# An antibody Fv against UniProt Q960A1

The target was the protein Q960A1, possibly a single domain of it: LKGDRIELLLPKNIDQFKKFKKDRTVISSGLITRFVSTRNPKEFSQKWISTKYVKEFNEITVNKDSVVVGAALNIQKMADTLTSSLSINIGKEIDSFIQKFSSPQIANFATWTGAIISGAKSSLSVSDLLILFNVLDAKLTLLNNSGELTQVAIEEFAEKKLFATHTIVNAIFSRSLTGFLFCLKLGETSEQDSTNFNFAALVGNQVSRIFVGLGGQPKRLTSLEVHIDAL

The starting Fv (heavy chain H: and light chain L:, each numbered sequentially): VH: EVQLVQSGGGLVKPGGSLRLSCAASGFTFSSYAMNWVRQAPGKGLEWVSYIYSSSSYIYYADSVKGRFTISRDNAKNSLYLQMNSLRAEDTAVYYCARGYLDYYYGMDVWGQGTMVTVSS VL: DIQMTQSPSSVSASIGDRVTITCRASQSISSYLAWYQQKPGKAPKLLIYAASSLQSGVPSRFSGSGSGTYFTLTISSLQAEDFAVYFCQQSYKTPWTFGGGTKVDIK

Folding the sequences together gives this model.
Amino acid sequence: LKGDRIELLLPKNIDQFKKFKKDRTVISSGLITRFVSTRNPKEFSQKWISTKYVKEFNEITVNKDSVVVGAALNIQKMADTLTSSLSINIGKEIDSFIQKFSSPQIANFATWTGAIISGAKSSLSVSDLLILFNVLDAKLTLLNNSGELTQVAIEEFAEKKLFATHTIVNAIFSRSLTGFLFCLKLGETSEQDSTNFNFAALVGNQVSRIFVGLGGQPKRLTSLEVHIDAL
Amino acid sequence: EVQLVQSGGGLVKPGGSLRLSCAASGFTFSSYAMNWVRQAPGKGLEWVSYIYSSSSYIYYADSVKGRFTISRDNAKNSLYLQMNSLRAEDTAVYYCARGYLDYYYGMDVWGQGTMVTVSS
Amino acid sequence: DIQMTQSPSSVSASIGDRVTITCRASQSISSYLAWYQQKPGKAPKLLIYAASSLQSGVPSRFSGSGSGTYFTLTISSLQAEDFAVYFCQQSYKTPWTFGGGTKVDIK
Repeated sequence: LKGDRIELLLPKNIDQFKKFKKDRTVISSGLITRFVSTRNPKEFSQKWISTKYVKEFNEITVNKDSVVVGAALNIQKMADTLTSSLSINIGKEIDSFIQKFSSPQIANFATWTGAIISGAKSSLSVSDLLILFNVLDAKLTLLNNSGELTQVAIEEFAEKKLFATHTIVNAIFSRSLTGFLFCLKLGETSEQDSTNFNFAALVGNQVSRIFVGLGGQPKRLTSLEVHIDAL
Repeated sequence: EVQLVQSGGGLVKPGGSLRLSCAASGFTFSSYAMNWVRQAPGKGLEWVSYIYSSSSYIYYADSVKGRFTISRDNAKNSLYLQMNSLRAEDTAVYYCARGYLDYYYGMDVWGQGTMVTVSS
Repeated sequence: DIQMTQSPSSVSASIGDRVTITCRASQSISSYLAWYQQKPGKAPKLLIYAASSLQSGVPSRFSGSGSGTYFTLTISSLQAEDFAVYFCQQSYKTPWTFGGGTKVDIK
């Protein structure tokens, strides 16, 4: 009887989420029905909780210094928000790059958090969204099991494997970023293939940020940044 | 001109109640988190409570949990602190302060302070 | 809770002196550190955010440095209006916590 049911909670706000989370597995999918239907029988006894309807995870806040994107937003909504809130050079490149690794249908339903967690867990895959977050110096607001909030850089989230003990509440991007963003991905046969290599650079900012993805976490090219900043 | 203007302090007996108000002007109030910070006479600063730009996430210091209630009315650009079951150790100057969802920016705008005295 | 330890608790200095105040966190707070100035009878005023960023309207003689667990506020040439109490505050993890304060007296 246990293996015949899936228990999924759909909290409406962060207080309900904190109350019900306990030992449940968090679902960051924008397609809850498809997520449930693709589970194998061994997963039917798992207890799950969704972020999809949590009010605070669906919020966007823009002020003069930062743009804040809630954890339950889909990739396309995040892209649109960043494009309209960041400098035109950076926003245009974000929009262009996201279309190279995500079809419009996927981008309108998949959450950015699902993609970030998948990328941060991987020791072998190359994640396009994760390298974009690294080059933009994204910060994450995290909620622990005690209801405490903390903020960390995207690098720390992946390095310390904080996805195992924390829930992402939102992402924060600085509106003070300047210069030019350049992003590249290479697959085996086409633009929609899995990425074998990616590269992201923000130059002409006060401090350059340059990353390469060869497998696992993006690697920062600090020596190249120093040479570029010296010019 | 960005400002926070406070009201509502005073003298109250132990066990009593007070409601502090903080009126915001010169900025988009609904885009910012808000704080209450207190300072007992001759003492340092103690963070009391925090409320998100929406009213959905609220945090209290353990010393006031269950007795104090923070709230905001974004239509009126106003922040409130309802203080119940007041104790002598709650005697302090209470400040409202503007914060950010990005924690890097600290509390960059402060009200003038409101004295709360809890005495028999 | 993250405990913030400030030192010294007070300092007496002459106008023109360099004054350095330190703040130590009980665990890493990255650069989520702010410095406030409070004059008698007044609300605190933000001086430095993000450990080293100078708040708008604050004189350039104020500077902050540090990351992780050790932070400093430096006043490069003390002025008469710098007589105040200075507080550090971490914003890395709730609850936000302040240092005990450093009183700067001018001789």

All structures and outcomes here came from structure prediction, and binding was never measured.

## 1. H:Tyr52→Ser + L:Thr94→Tyr

The modelled interaction became far weaker. L:Thr94 had hydrogen-bonded to the backbone of target Leu149, while H:Tyr52 had only grazed target Val169. The variant could not be placed reliably, leaving its contacts unknown, but a bulky tyrosine may have disrupted the backbone pairing.

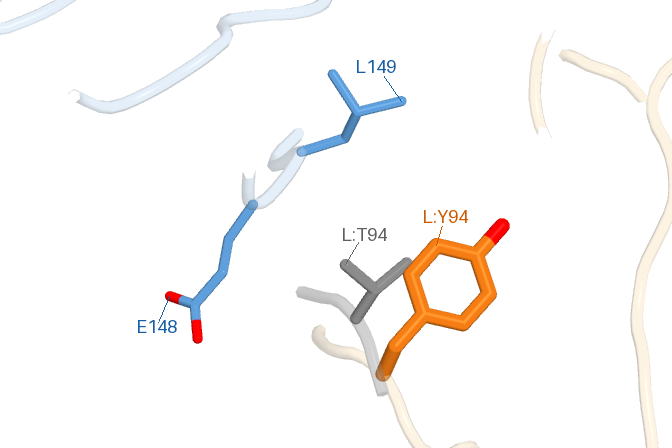
L:Thr94→Tyr beside target Glu148 and Leu149, with the old side chain gray, the new one orange and target residues blue. These views use one predicted model apiece and draw its polar contacts as dashes; the discussion ignores those that don't recur across predictions.

## 2. H:Tyr105→Glu + L:Tyr32→Leu

This pair also weakened the predicted interaction severely, leaving no trustworthy binding position. H:Tyr105 had rested against target Asp65, and L:Tyr32 against target Gln151. Repulsion between glutamate and Asp65, or loss of the ring over Gln151, could have been responsible.

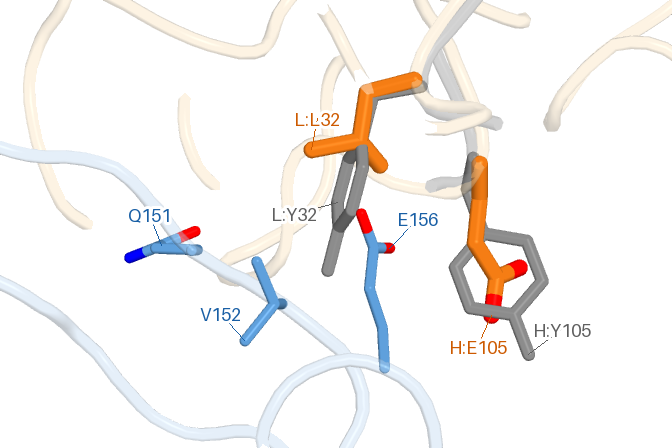
L:Tyr32→Leu and H:Tyr105→Glu, with the old binder overlaid on the new pose and target Gln151, Val152 and Glu156 drawn.

## 3. H:Tyr52→Trp + L:Ala34→Asn + L:Lys93→Arg

The modelled strength stayed about the same, so the starting design was retained. The larger H:Trp52 lay against target Glu56 and Val169. L:Arg93 kept the lysine's contacts with target Glu148 and Thr150, and neither residue at L:34 touched the target steadily. Further contacts appeared elsewhere on the heavy chain without a net benefit.

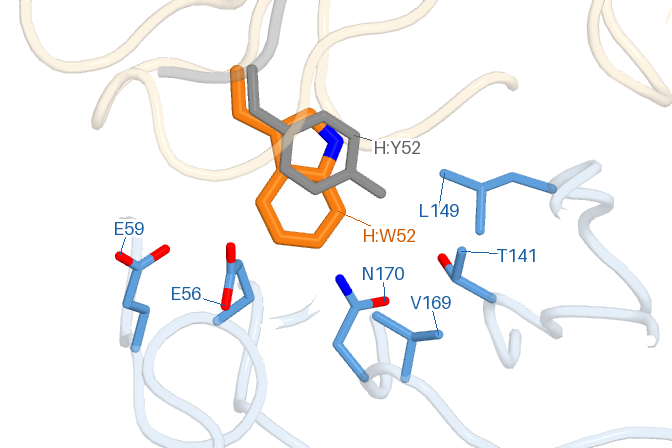
H:Tyr52→Trp among target residues including Glu56, Leu149 and Val169.

## 4. H:Asn35→His + H:Tyr52→Trp

The modelled interaction grew stronger, making this the best design so far. Where tyrosine had only brushed target Val169, tryptophan met Glu56, Leu149 and Val169, suggesting that its broad ring covered this partly hydrophobic patch better. Position H:35 made no steady target contact before or after, though an indirect contribution remained possible.

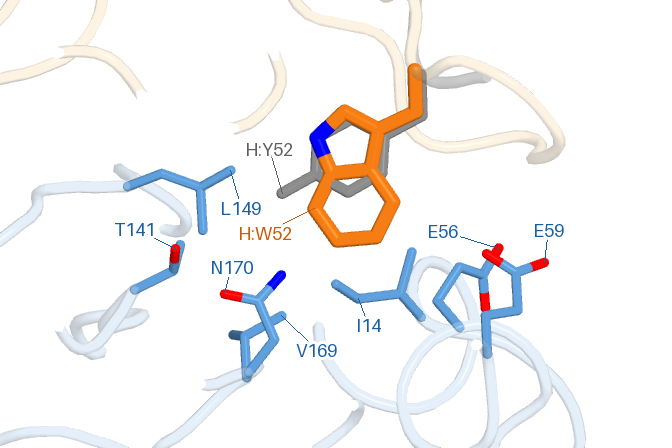
H:Tyr52→Trp with surrounding target residues including Ile14, Glu56, Leu149 and Val169.

## 5. L:Arg24→Gln + L:Ser30→Arg + L:Tyr32→Trp

Compared with variant 4, the predicted interaction was weaker. Yet L:Arg30 gained a salt bridge to target Glu156, and L:Trp32 hydrogen-bonded to target Gln151 while spreading onto Lys139 and Val152. Position L:24 stayed out of contact. These added contacts did not explain the decline.

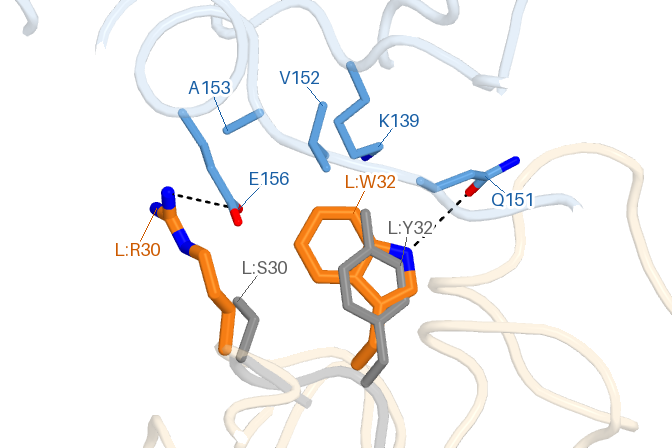
L:Tyr32→Trp and L:Ser30→Arg near target Lys139, Gln151, Val152 and Glu156.

## 6. H:Tyr105→Lys + L:Tyr32→His + L:Lys93→Asp

Again the modelled interaction was weaker than in variant 4. L:Lys93 had formed a salt bridge with target Glu148, and aspartate put a like charge there instead, a plausible cause. H:Lys105 and L:His32 still touched target Asp65 and Gln151, respectively. Elsewhere, H:Asp102 lost its salt bridge to target Lys139, and L:Thr94 its backbone pairing with target Leu149.

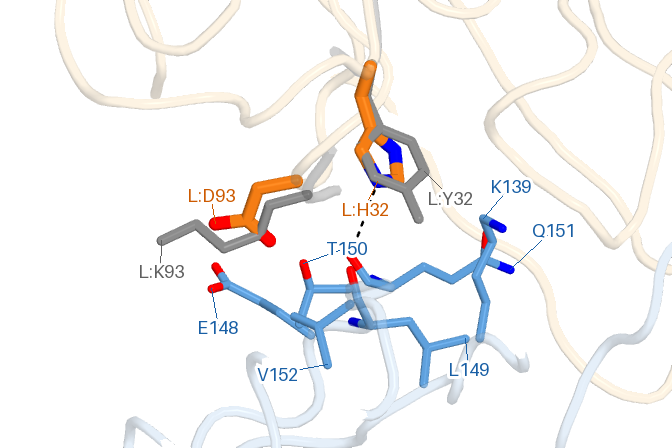
L:Lys93→Asp and L:Tyr32→His beside target Lys139 and the stretch from Glu148 to Val152.

## 7. H:His35→Asn + H:Ile58→Lys + H:Gly99→Ser + L:Arg24→Gln

Together these changes strengthened the modelled interaction, giving a new best design so far. None of the four positions touched the target steadily before or after, and H:Tyr103 lost its contact with target Thr150, so the contacts offered no explanation. The return to H:Asn35 did suggest that histidine was dispensable there.

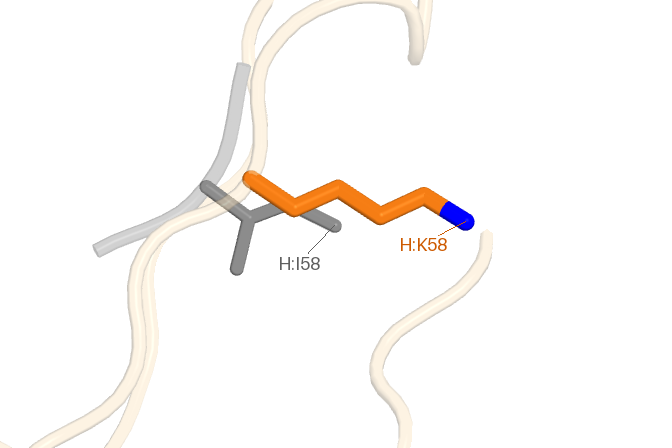
H:Ile58→Lys, with no target residue near enough to be drawn.

## 8. H:Asp102→His + L:Tyr32→Phe + L:Tyr92→Ser

The predicted interaction weakened relative to variant 7. H:His102 stayed against target Ile172 but traded the salt bridge with Lys139 for a hydrogen bond to Ser66. L:Ser92 kept the backbone pairing with target Gln151 and lost the bond to Thr150, while L:Phe32 added contacts with target Lys139 and Val152. Losing the charge pair was a likely cost, although no variant isolated it.

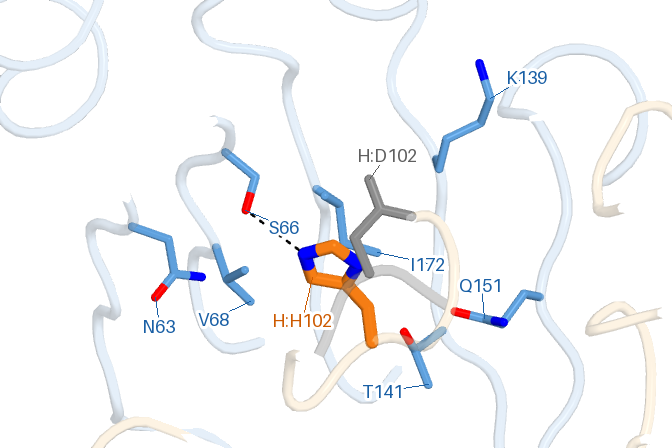
H:Asp102→His among target residues including Ser66, Lys139 and Ile172.

## 9. H:Trp52→Ile + H:Tyr57→Arg + L:Thr94→Tyr

A far weaker modelled interaction resulted, and variant 7 remained the best design so far. No dependable arrangement of the complex emerged. H:Trp52 had covered target Glu56 and Val169, and H:Tyr57 target Ile14 and Leu149, so two rings were removed from a largely hydrophobic surface. L:Tyr94, shared with variant 1, was again a suspect.

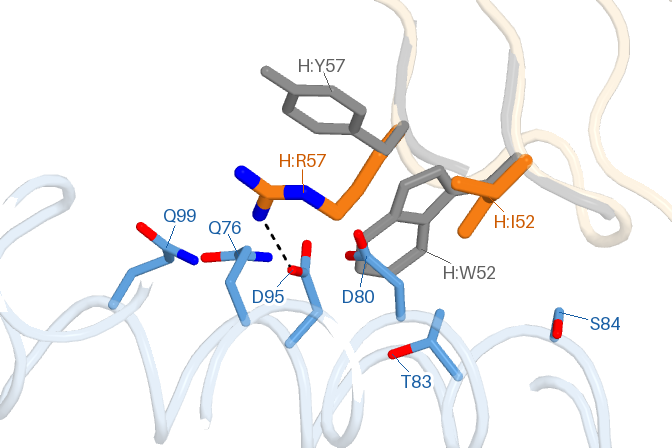
H:Tyr57→Arg and H:Trp52→Ile, with the old binder overlaid on the new pose and target residues including Gln76, Asp80 and Asp95 drawn.

## 10. H:Ser53→Tyr + H:Ser55→Gly + H:Ser99→Gly

The computed interaction was stronger, and this variant became the best design so far. H:Ser53 had only skimmed target Thr61, whereas tyrosine lay against target Glu59 and hydrogen-bonded to it. H:Ser54 switched its hydrogen bond from Glu59 to target Glu56, and H:Trp52 reached target Ile14. Neither glycine made steady contact, but either may have helped its loop settle.

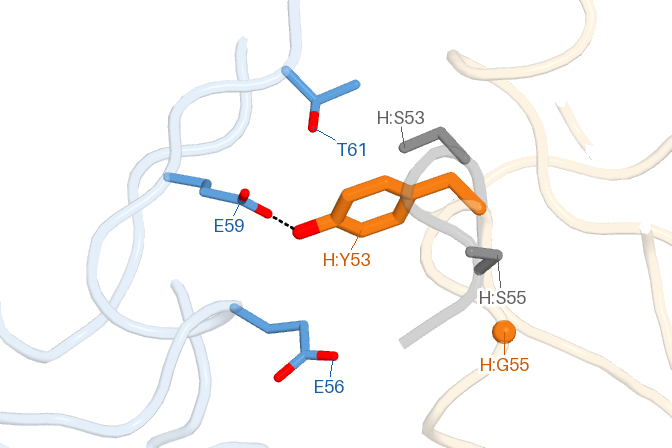
H:Ser53→Tyr and H:Ser55→Gly near target Glu56, Glu59 and Thr61.

## 11. H:Tyr105→Gln

This change left the modelled interaction essentially unaltered and was not kept. Tyrosine had leaned on target Lys64, while glutamine hydrogen-bonded to target Ser66 instead. Although some other heavy-chain contacts were lost, an aromatic ring appeared unnecessary here.

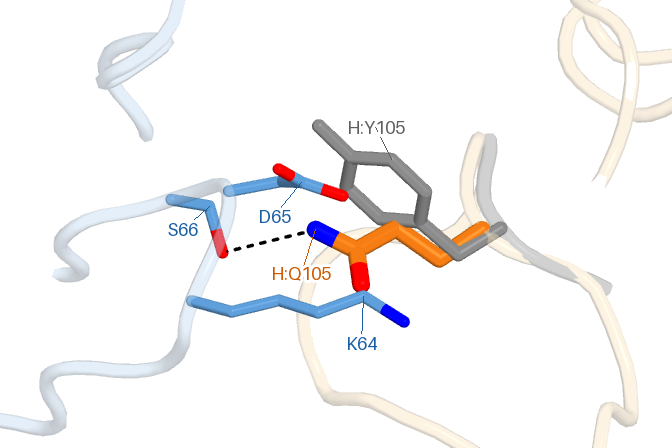
H:Tyr105→Gln beside target Lys64, Asp65 and Ser66.

## 12. H:Tyr53→Ser + H:Gly99→Ser + L:Tyr32→Trp

Against variant 10, the modelled interaction came out weaker. H:Ser53 gave up the tyrosine's hold on target Glu59, H:Ser54 lost target Glu56, and H:Ser99 made no steady contact. L:Trp32 extended from target Gln151 onto Lys139 and Val152, apparently without making up for the losses.

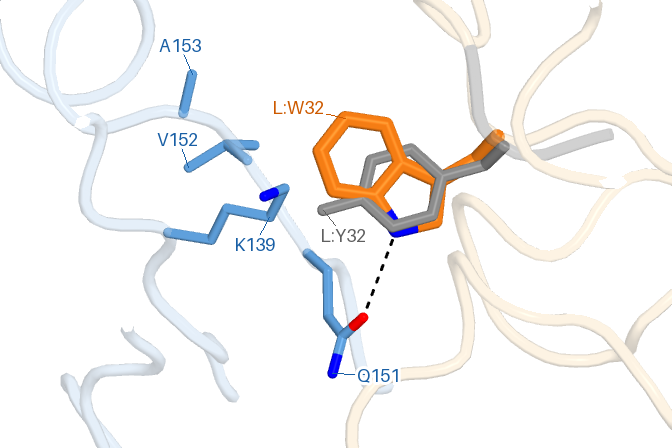
L:Tyr32→Trp with target Lys139, Gln151, Val152 and Ala153.

## 13. L:Thr94→Arg

This change alone made the predicted interaction far weaker than in variant 10. Threonine had hydrogen-bonded to the backbone of target Leu149, and with arginine the binder had no reliable placement. Together with variants 1 and 9, this suggested that large side chains did not fit where the two backbones met.

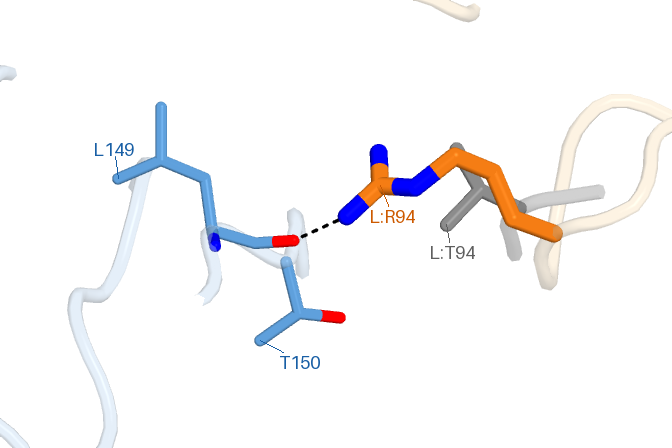
L:Thr94→Arg, with the old binder overlaid on the new pose and target Leu149 and Thr150 drawn.

## 14. H:Tyr53→Ser + H:Gly55→Ser + L:Tyr32→Trp

The modelled interaction held roughly level with variant 10, and the changes were not adopted. H:Ser53 lost target Glu59, but H:Ser54 regained its hydrogen bond to that residue, perhaps compensating. L:Trp32 made the same contacts as in variant 12. That weaker variant differed from this one only at H:55 and H:99, so positions without steady contacts seemed to matter.

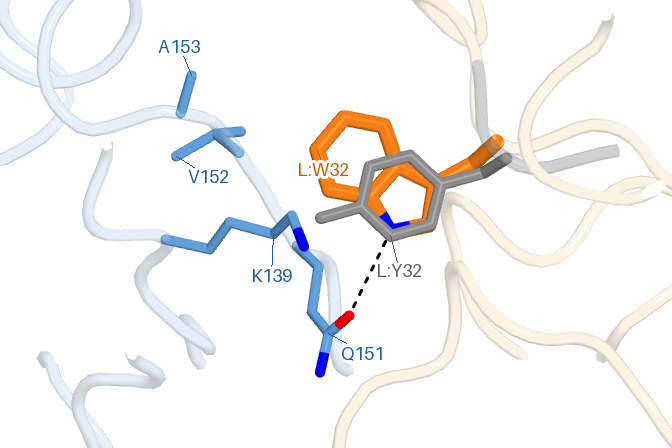
L:Tyr32→Trp next to target Lys139, Gln151, Val152 and Ala153.

## The final design and what the predictions favored

Variant 10 was the best overall: VH: EVQLVQSGGGLVKPGGSLRLSCAASGFTFSSYAMNWVRQAPGKGLEWVSYIWYSGSYKYYADSVKGRFTISRDNAKNSLYLQMNSLRAEDTAVYYCARGYLDYYYGMDVWGQGTMVTVSS VL: DIQMTQSPSSVSASIGDRVTITCQASQSISSYLAWYQQKPGKAPKLLIYAASSLQSGVPSRFSGSGSGTYFTLTISSLQAEDFAVYFCQQSYKTPWTFGGGTKVDIK

It carried H:Tyr52→Trp + H:Ser53→Tyr + H:Ser55→Gly + H:Ile58→Lys + L:Arg24→Gln. Its interface was predicted with confidence, and its modelled interaction was far stronger than that of the starting design.

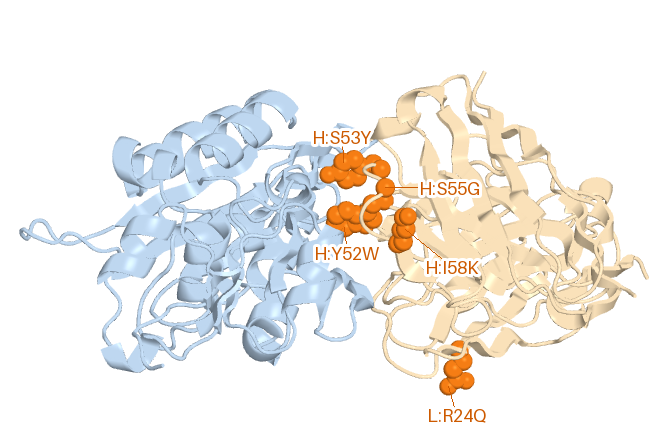
The final complex, with the target pale blue, the binder pale orange and side chains that differ from the start as orange spheres.

The predictions favored a binder that gripped the target strand from Leu149 to Gln151 through backbone hydrogen bonds from L:Tyr92, L:Thr94, H:Leu101 and H:Tyr103, with the small threonine retained at L:94. Aromatic side chains at H:52 and H:57 covered the hydrophobic patch around target Ile14 and Leu149, while H:Tyr53 and H:Ser54 offered hydroxyls to target Glu59 and Glu56. Complementary charges completed the site: negative at H:102 for target Lys139, and positive at L:93 for target Glu148. Position H:105 accepted tyrosine or glutamine.

The predictions argued most clearly against bulky residues at L:94 and, from combined changes only, against breaking either salt bridge or removing the rings at H:52, H:57 and L:32. Enlarging L:32 to tryptophan added contacts, but no variant carrying it strengthened the modelled interaction.